Edits to a nanobody modelled against a tetratricopeptide repeat protein

The target is a tetratricopeptide repeat protein from Priestia flexa, possibly a single domain of it: MIYYLRGYAYTELKEYERAEQELKESVRLDSNFHEGYYYLALLNAELNHVDEAKENVEKALEIEPANKKYQDLQRKLN

The starting nanobody, numbered sequentially like the target, is the first template: QVQLVESGGGLVQAGGSLRLSCAASGSIFRLNWMGWYRQAPGKQRELVAVIFLDDDELYADSVEGRSTISSDNAKNTVYLQLSSLKPEDTAVYYCNAIQLKKNPLEYHNAYWGQGTQVTVSS

In silico complex, binder last:
């Protein structure tokens, strides 16, 4: 979980490229970390990287299909 | 429940130094983040520095080279040493902590101190 907290810290510092790198590492180490995929999607959307945002929110939904926040984000991106 | 109490703020001349302290008490299990934010009047609150449970540290560019975050785990206390202070550093400084659990919605379980004023005169 250290990569998740580092990703959050870099987001708070507005260092979005580093934030993305840390969050990607967090989901690489735990592929069931659906919250990590969701935060990646939010970060991708903030950076106007829509295709990556769609891919990451889809990963979050594959793990937690009934999650309303993930569903809402997917609708916003479509 | 976690309570955070800041101290060490005050009025200082430009070029001066201050050491801020944040004492944590209560249910402090799994505080994986202790950090300092600041908010100047009319501005957004910004992260200044953070220390993680593994003693890794991150700093905002605006204070890099002029600040040091450290912890004293025996006292459950985190310090922020600020040096070469500038008028732009004038703000209310807030200690915050994050109790990380498996659910990221618990990032809303961030705890905040009351704030301590730092005023840097020119």
């Amino acid at each position: 979980m250290i990569y998740y907290l580092r990703g959050y810290a870099y987001t708070e510092l507005k260092e979005y490229e580093r934030a993305e790198q840390e969050l990607k590492e967090s989901v690489r180490l735990d592929s069931n970390f659906h919250e990590g995929y969701y935060y990646l999607a939010l970060l991708n959307a903030e950076l106007n990287h829509v295709d990556e945002a769609k891919e990451n929110v889809e990963k979050a939904l594959e793990i937690e299909p009934a999650n309303k926040k993930y569903q809402d984000l997917q609708r916003k991106l479509n | 429940q976690v309570q955070l109490v800041e101290s060490g703020g005050g009025l200082v001349q430009a070029g001066g130094s201050l050491r801020l302290s944040c004492a944590a008490s209560g249910s402090i299990f799994r505080l994986n983040w202790m950090g300092w934010y600041r908010q100047a009047p009319g501005k957004q609150r910004e992260l200044v520095a953070v220390i993680f449970l593994d003693d890794d540290e991150l700093y905002a560019d605006s204070v890099e080279g002029r600040s040091t975050i450290s912890s004293d785990n025996a006292k459950n206390t985190v310090y922020l040493q600020l040096s070469s202070l500038k008028p732009e550093d004038t703000a209310v400084y807030y200690c915050n902590a994050i109790q990380l659990k498996k659910n990221p919605l618990e990032y809303h379980n961030a705890y905040w101190g009351q704030g301590t004023q730092v005023t840097v005169s020119s």

All structures and outcomes here come from computational prediction, and none from binding measurements.

The first variant changes the binder's CDR3 with L to I at position 100 and Y to F at position 107. L100 rests on target M1, Y4 and L5, while Y107 grazes target Y4 and Y39. The pair is predicted to be neutral, and the template stays. I100 loses Y4 and F107 settles against target M1, Y4, F33 and E35, so loss and gain may cancel.

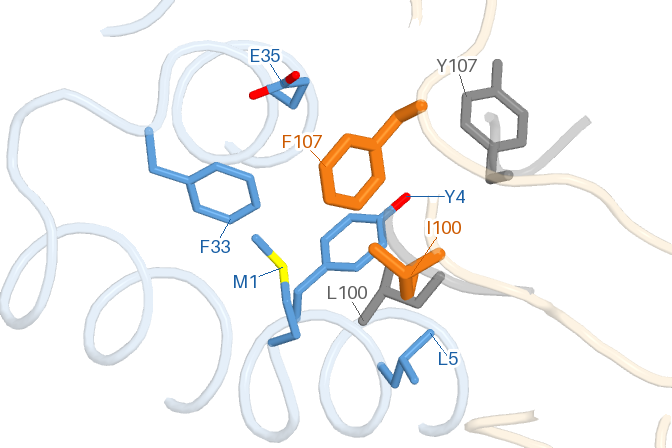
Binder edits L100I and Y107F, with old side chains gray, new ones orange, and target M1, Y4, L5, F33 and E35 blue. Throughout, dashed lines are the polar contacts of just the one model drawn; only those that persist from model to model count as bonds in the text.

In CDR2, L to R at position 58 accompanies Y to L at position 59. L58 lies against target Y10, and Y59 brushes target L13. Predicted affinity decreases sharply, and the variant is dropped. No reliable pose emerges; a charged arginine may be a poor substitute for leucine against an aromatic ring.

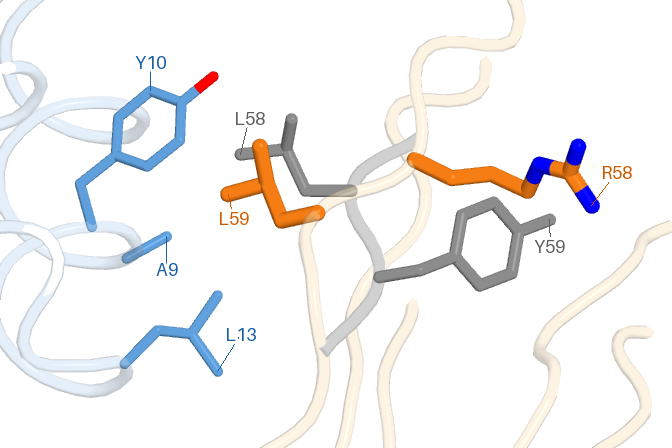
L58R and Y59L, with target A9, Y10 and L13.

L to I at position 100 is next paired with P to S at position 104, a CDR3 proline that just reaches target E35. The variant ranks level with the template, which is retained. I100 again lacks target Y4, S104 grazes target M1, and binder N32 leaves target L5. These small losses appear tolerable.

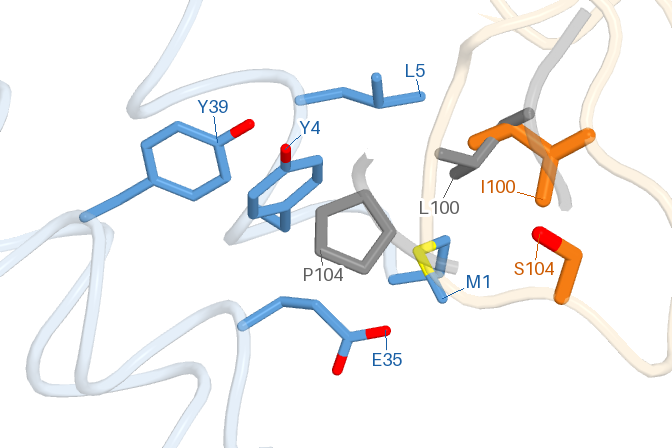
L100I and P104S, with target M1, Y4, L5, E35 and Y39.

Another variant carries Y to Q at position 59, beside target L13, and I to V at position 98, where the CDR3 isoleucine meets target Y8. It is a poorer predicted binder and is set aside. Q59 still brushes L13, but V98 loses Y8 and only skims target L5, suggesting that valine is too short.

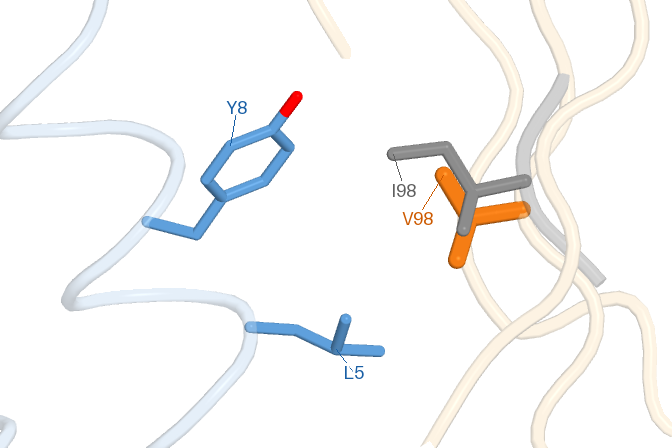
I98V, with target L5 and Y8.

F to Y at position 52 comes with P to R at position 104. F52, in CDR2, covers target I2, L5 and R6, whereas P104 hardly meets target E35. The edits are predicted to be harmful and are not kept. The pose becomes uncertain, perhaps because the added hydroxyl fits poorly in a largely nonpolar site, though R104 may contribute.

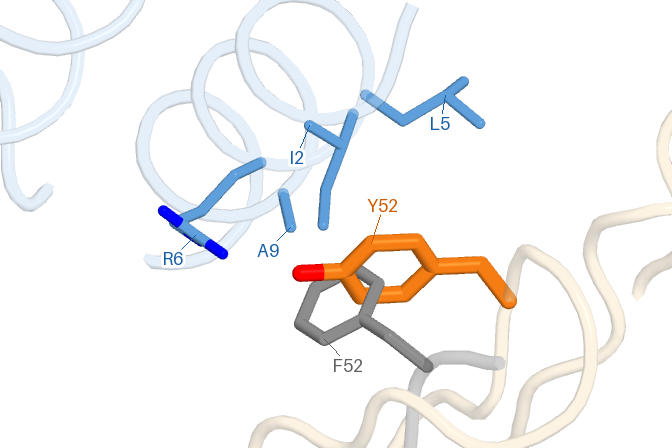
F52Y, with target I2, L5, R6 and A9.

Glycine enters twice with D to G at position 54, a CDR2 contact for target I2, and P to G at position 104, near target E35. Predicted affinity is about the same, so the template stands. G54 has no lasting contact, but the G104 backbone hydrogen bonds to target H34 and binder Y107 gains target F33, possibly in compensation.

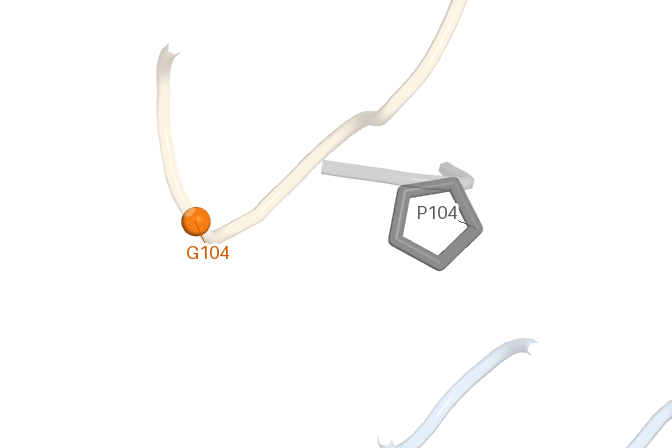
P104G, with no target residue near enough to draw.

N to D at position 32, in CDR1, is combined with L to I at position 100. Both original residues touch target L5, and L100 also meets target M1 and Y4. The combination is predicted to be harmless, without displacing the template. D32 loosens from L5, while I100 keeps the leucine's partners, as suits a similar hydrophobic side chain.

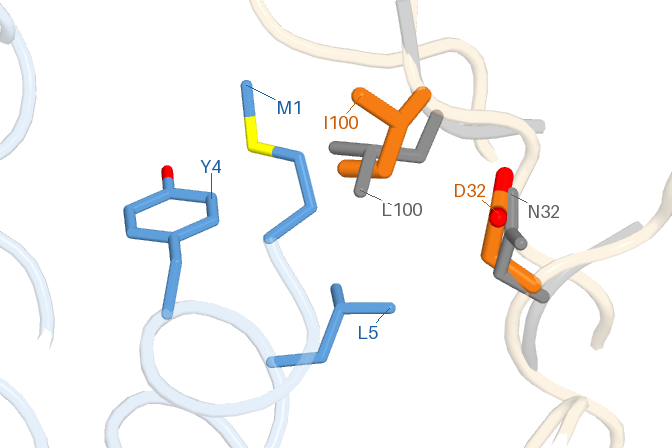
N32D and L100I, with target M1, Y4 and L5.

D to Q at position 56 replaces a CDR2 aspartate that forms a salt bridge with target R6, and P to E at position 104 replaces the proline near target E35. The ranking hardly moves, and neither edit is adopted. Q56 hydrogen bonds to R6, E104 finds no steady partner, and binder Y107 gains target F33. A neutral polar partner seems sufficient for R6.

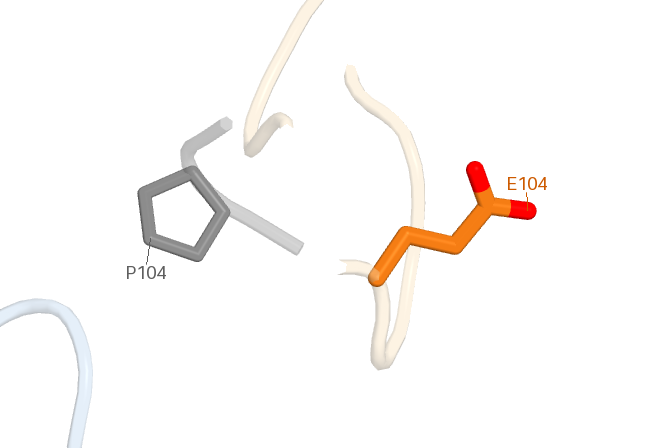
P104E, with no target residue within drawing range.

One variant combines N to S at position 32, F to Y at position 52, I to L at position 98 and L to F at position 100. Together the old residues cover target M1, I2, Y4, L5, R6 and Y8. It ranks far lower and is discarded. Its placement is unreliable, as in the earlier variant with Y52, but no single edit can be blamed.

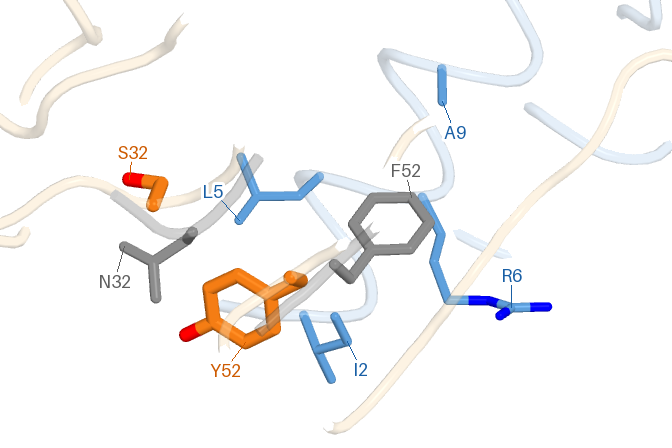
N32S and F52Y, with target I2, L5, R6 and A9.

Aromatic residues enter CDR3 through L to W at position 100 and K to Y at position 102. L100 contacts target M1, Y4 and L5, while K102 has no stable partner. The pair is predicted to be deleterious and is left behind. W100 keeps the same neighbours and Y102 gains none, so the contacts do not explain the decline.

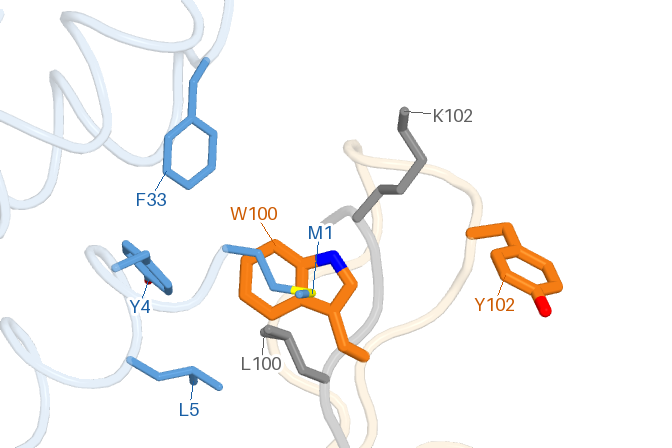
L100W and K102Y, with target M1, Y4, L5 and F33.

A broader CDR3 change joins I to N at position 98, N to V at position 103, P to V at position 104 and Y to H at position 107. I98 sits against target Y8, N103 and P104 skim target E35, and Y107 grazes target Y4 and Y39. The variant ranks lower, leaving the template in place. The pose shifts: N98 and H107 disengage, V104 meets target Y38, and binder L100 trades target M1 for Y8. New contacts apparently fail to offset the lost ones.

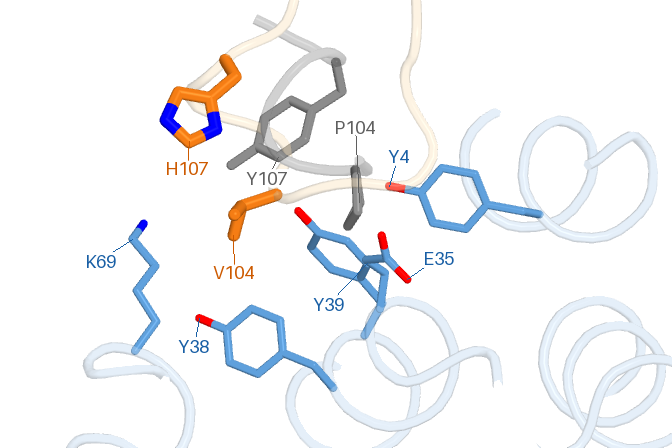
P104V and Y107H, with target Y4, E35, Y38, Y39 and K69.

F to W at position 52 and L to F at position 58 enlarge the CDR2 residues facing target I2, L5, R6 and Y10. The result is a much poorer predicted binder and is rejected. It cannot be placed with confidence, which suggests that at least one site lacks room for extra bulk.

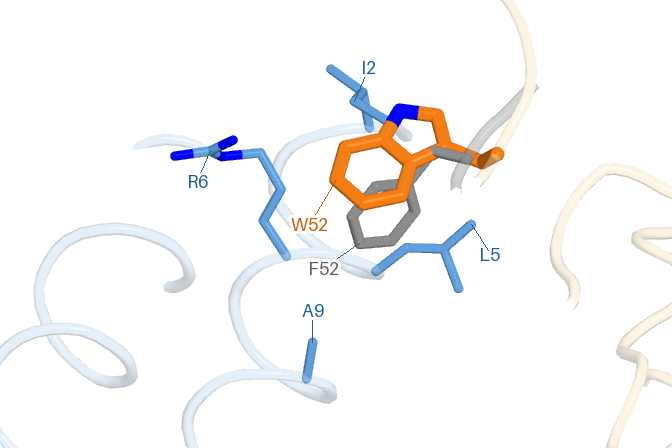
F52W, with target I2, L5, R6 and A9.

W to T at position 33 and F to K at position 52 arrive with K to H at position 102 and Y to I at position 107. W33, in CDR1, lies on target Y8 and A9, and F52 on target I2, L5 and R6; K102 and Y107 touch little or nothing. Predicted affinity decreases greatly, and the template is unchanged. No dependable pose remains, plausibly because the aromatic surfaces of W33 and F52 are removed together.

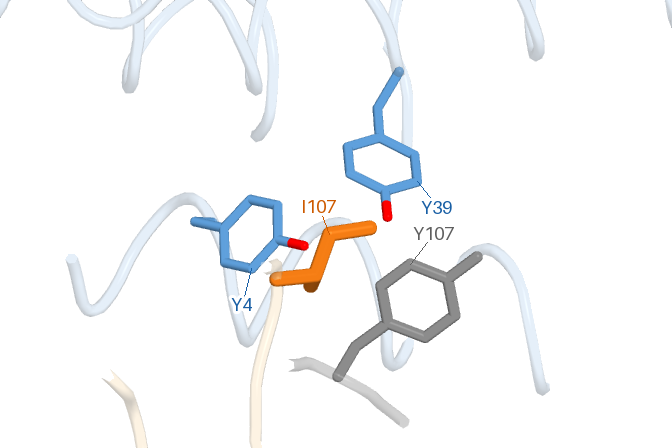
Y107I, with target Y4 and Y39.

Further along CDR3, a variant makes L to P at position 105, Y to F at position 107, H to M at position 108 and A to F at position 110. Only Y107 touches the target, lightly, at Y4 and Y39. This is a better predicted binder and becomes the template. P105 stays unengaged, F107 meets target M1, Y4, F33 and E35, M108 lies against target Y4 and Y8, and F110 joins it on Y8. Since F107 brought no net gain earlier, the added hydrophobic cover from M108 and F110 is a likely, though unisolated, cause.

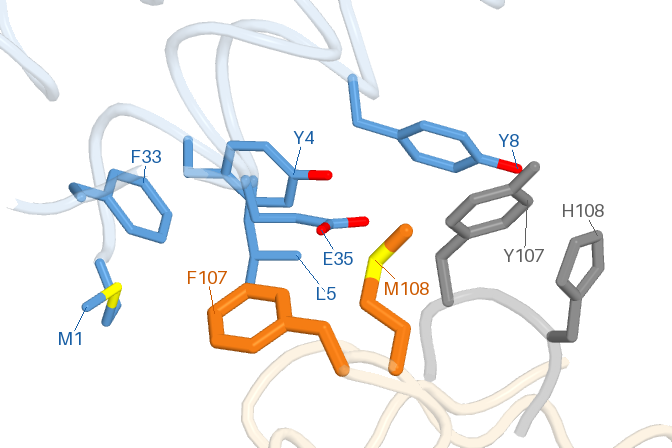
Y107F and H108M, with target M1, Y4, L5, Y8, F33 and E35.

On this template, L to F at position 58 is paired with L to F at position 100. The leucines touch target Y10 and target M1 and L5, respectively. The edits are predicted to be strongly deleterious and are not retained. The pose is unresolved, as in earlier variants with either phenylalanine, so the rigid rings may fit less well than leucine.

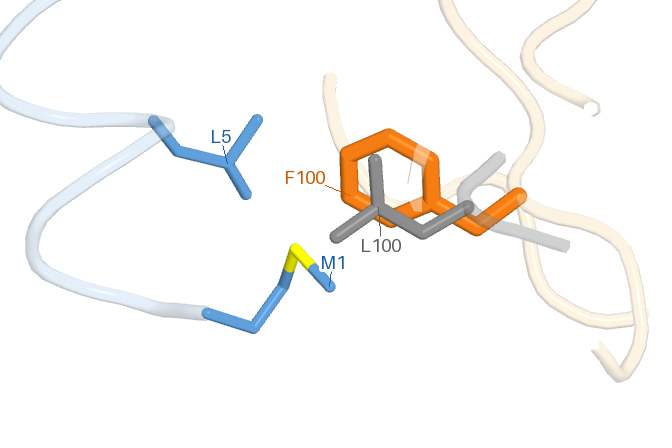
L100F, with target M1 and L5.

K to R at position 102 and P to S at position 104 alter residues with no steady contact in the current template. Predicted affinity increases, and both edits are carried forward. R102 forms salt bridges with target D30 and E35, hydrogen bonds to the backbone of target N32, and lies against target M1 and F33. Binder N103 now hydrogen bonds to target H34 and E35, and L100 regains target Y4. S104 touches nothing steadily, so arginine's broad guanidinium group, able to donate several hydrogen bonds, is the likelier cause.

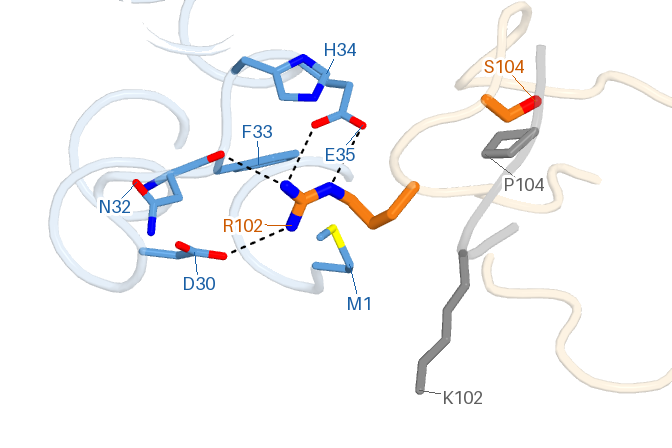
K102R and P104S, with target M1, D30, N32, F33, H34 and E35.

K to N at position 101 and R to Q at position 102 then replace an unengaged lysine and the arginine bridging target D30 and E35. The variant ranks far lower, so the template keeps both basic residues. Q102 only brushes target M1, and the salt bridges vanish along with the hydrogen bonds of binder N103. This supports a central role for R102, although the lysine's charge is lost too.

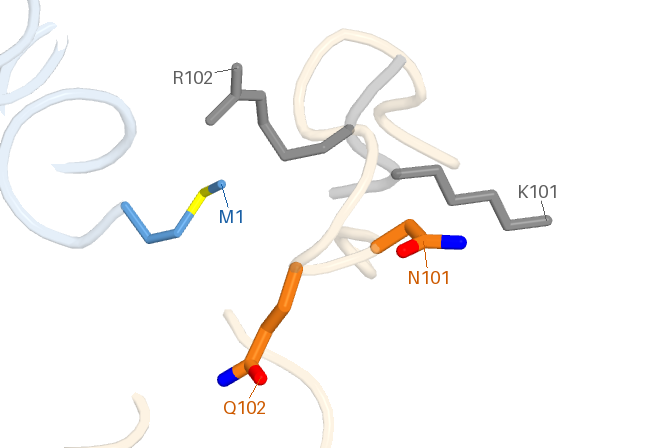
K101N and R102Q, with target M1.

N to D at position 32 is combined with D to N at position 54, at binder residues touching target L5 and I2, respectively. The pair is predicted to be beneficial and gives the new template. Both keep their partners, so the contacts offer no explanation. D32 brought no gain in an earlier variant, and the effect may depend on N54 or the remodelled CDR3.

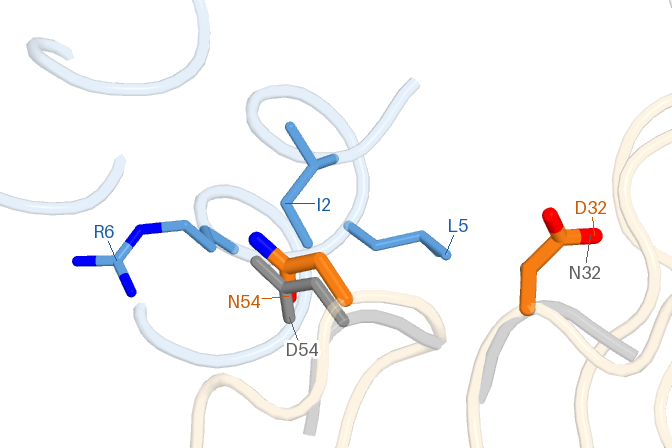
N32D and D54N, with target I2, L5 and R6.

I to F at position 98 accompanies L to M at position 100. I98 now contacts target L5 and Y8, and L100 contacts target M1, Y4 and L5. The edits are predicted to be very harmful and are dropped. The new residues keep those partners, but binder W33 loses target L5 and F107 loses target M1, suggesting that the altered shapes disturb neighbouring side chains.

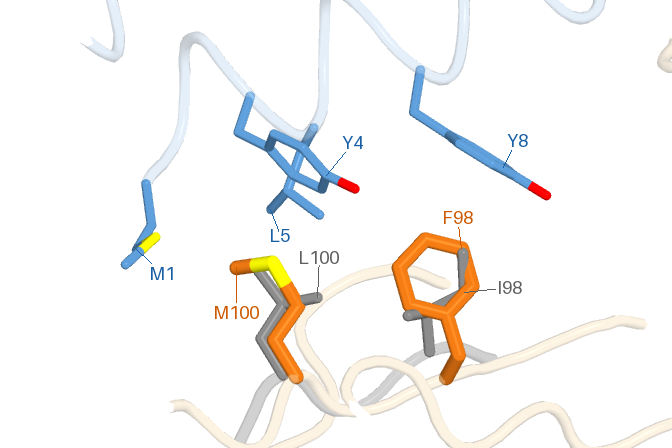
I98F and L100M, with target M1, Y4, L5 and Y8.

The best design carries N32D, D54N, K102R, P104S, L105P, Y107F, H108M and A110F. It is a far better predicted binder than the starting nanobody, and its interface is modelled with confidence: QVQLVESGGGLVQAGGSLRLSCAASGSIFRLDWMGWYRQAPGKQRELVAVIFLNDDELYADSVEGRSTISSDNAKNTVYLQLSSLKPEDTAVYYCNAIQLKRNSPEFMNFYWGQGTQVTVSS

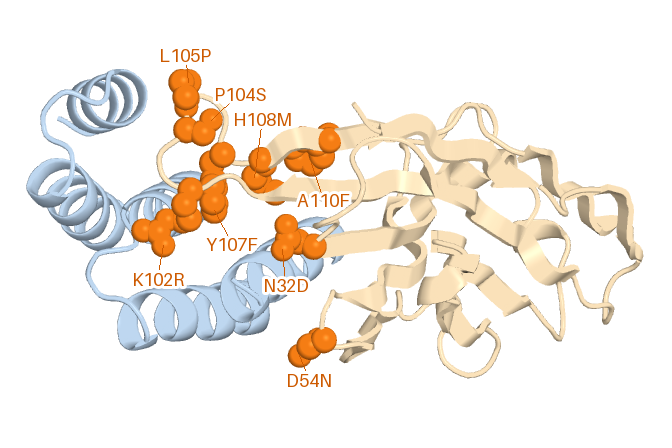
The final complex, with the target pale blue, the binder pale orange, and side chains that differ from the start as orange spheres.

The predictions favor close hydrophobic cover of the target's first helix. Binder W33, F52, L58, I98 and L100 supply it around target I2, Y4, L5, Y8, A9 and Y10, and nonpolar F107, M108 and F110 extend it over Y4, Y8 and nearby F33. Framework L47 and Y37, never edited, add packing and a hydrogen bond at target E12. The predictions also favor arginine at binder position 102, facing acidic target D30 and E35, with binder N103 hydrogen bonding alongside. Binder position 56 accepts aspartate or glutamine opposite target R6, position 104 tolerates several residues, and D32 with N54 is favored as a pair.

Although always tested alongside other edits, the changes the predictions disfavor are larger or charged residues at binder positions 52 and 58, replacement of W33 or I98, aromatic residues or methionine at position 100, and loss of the arginine at position 102.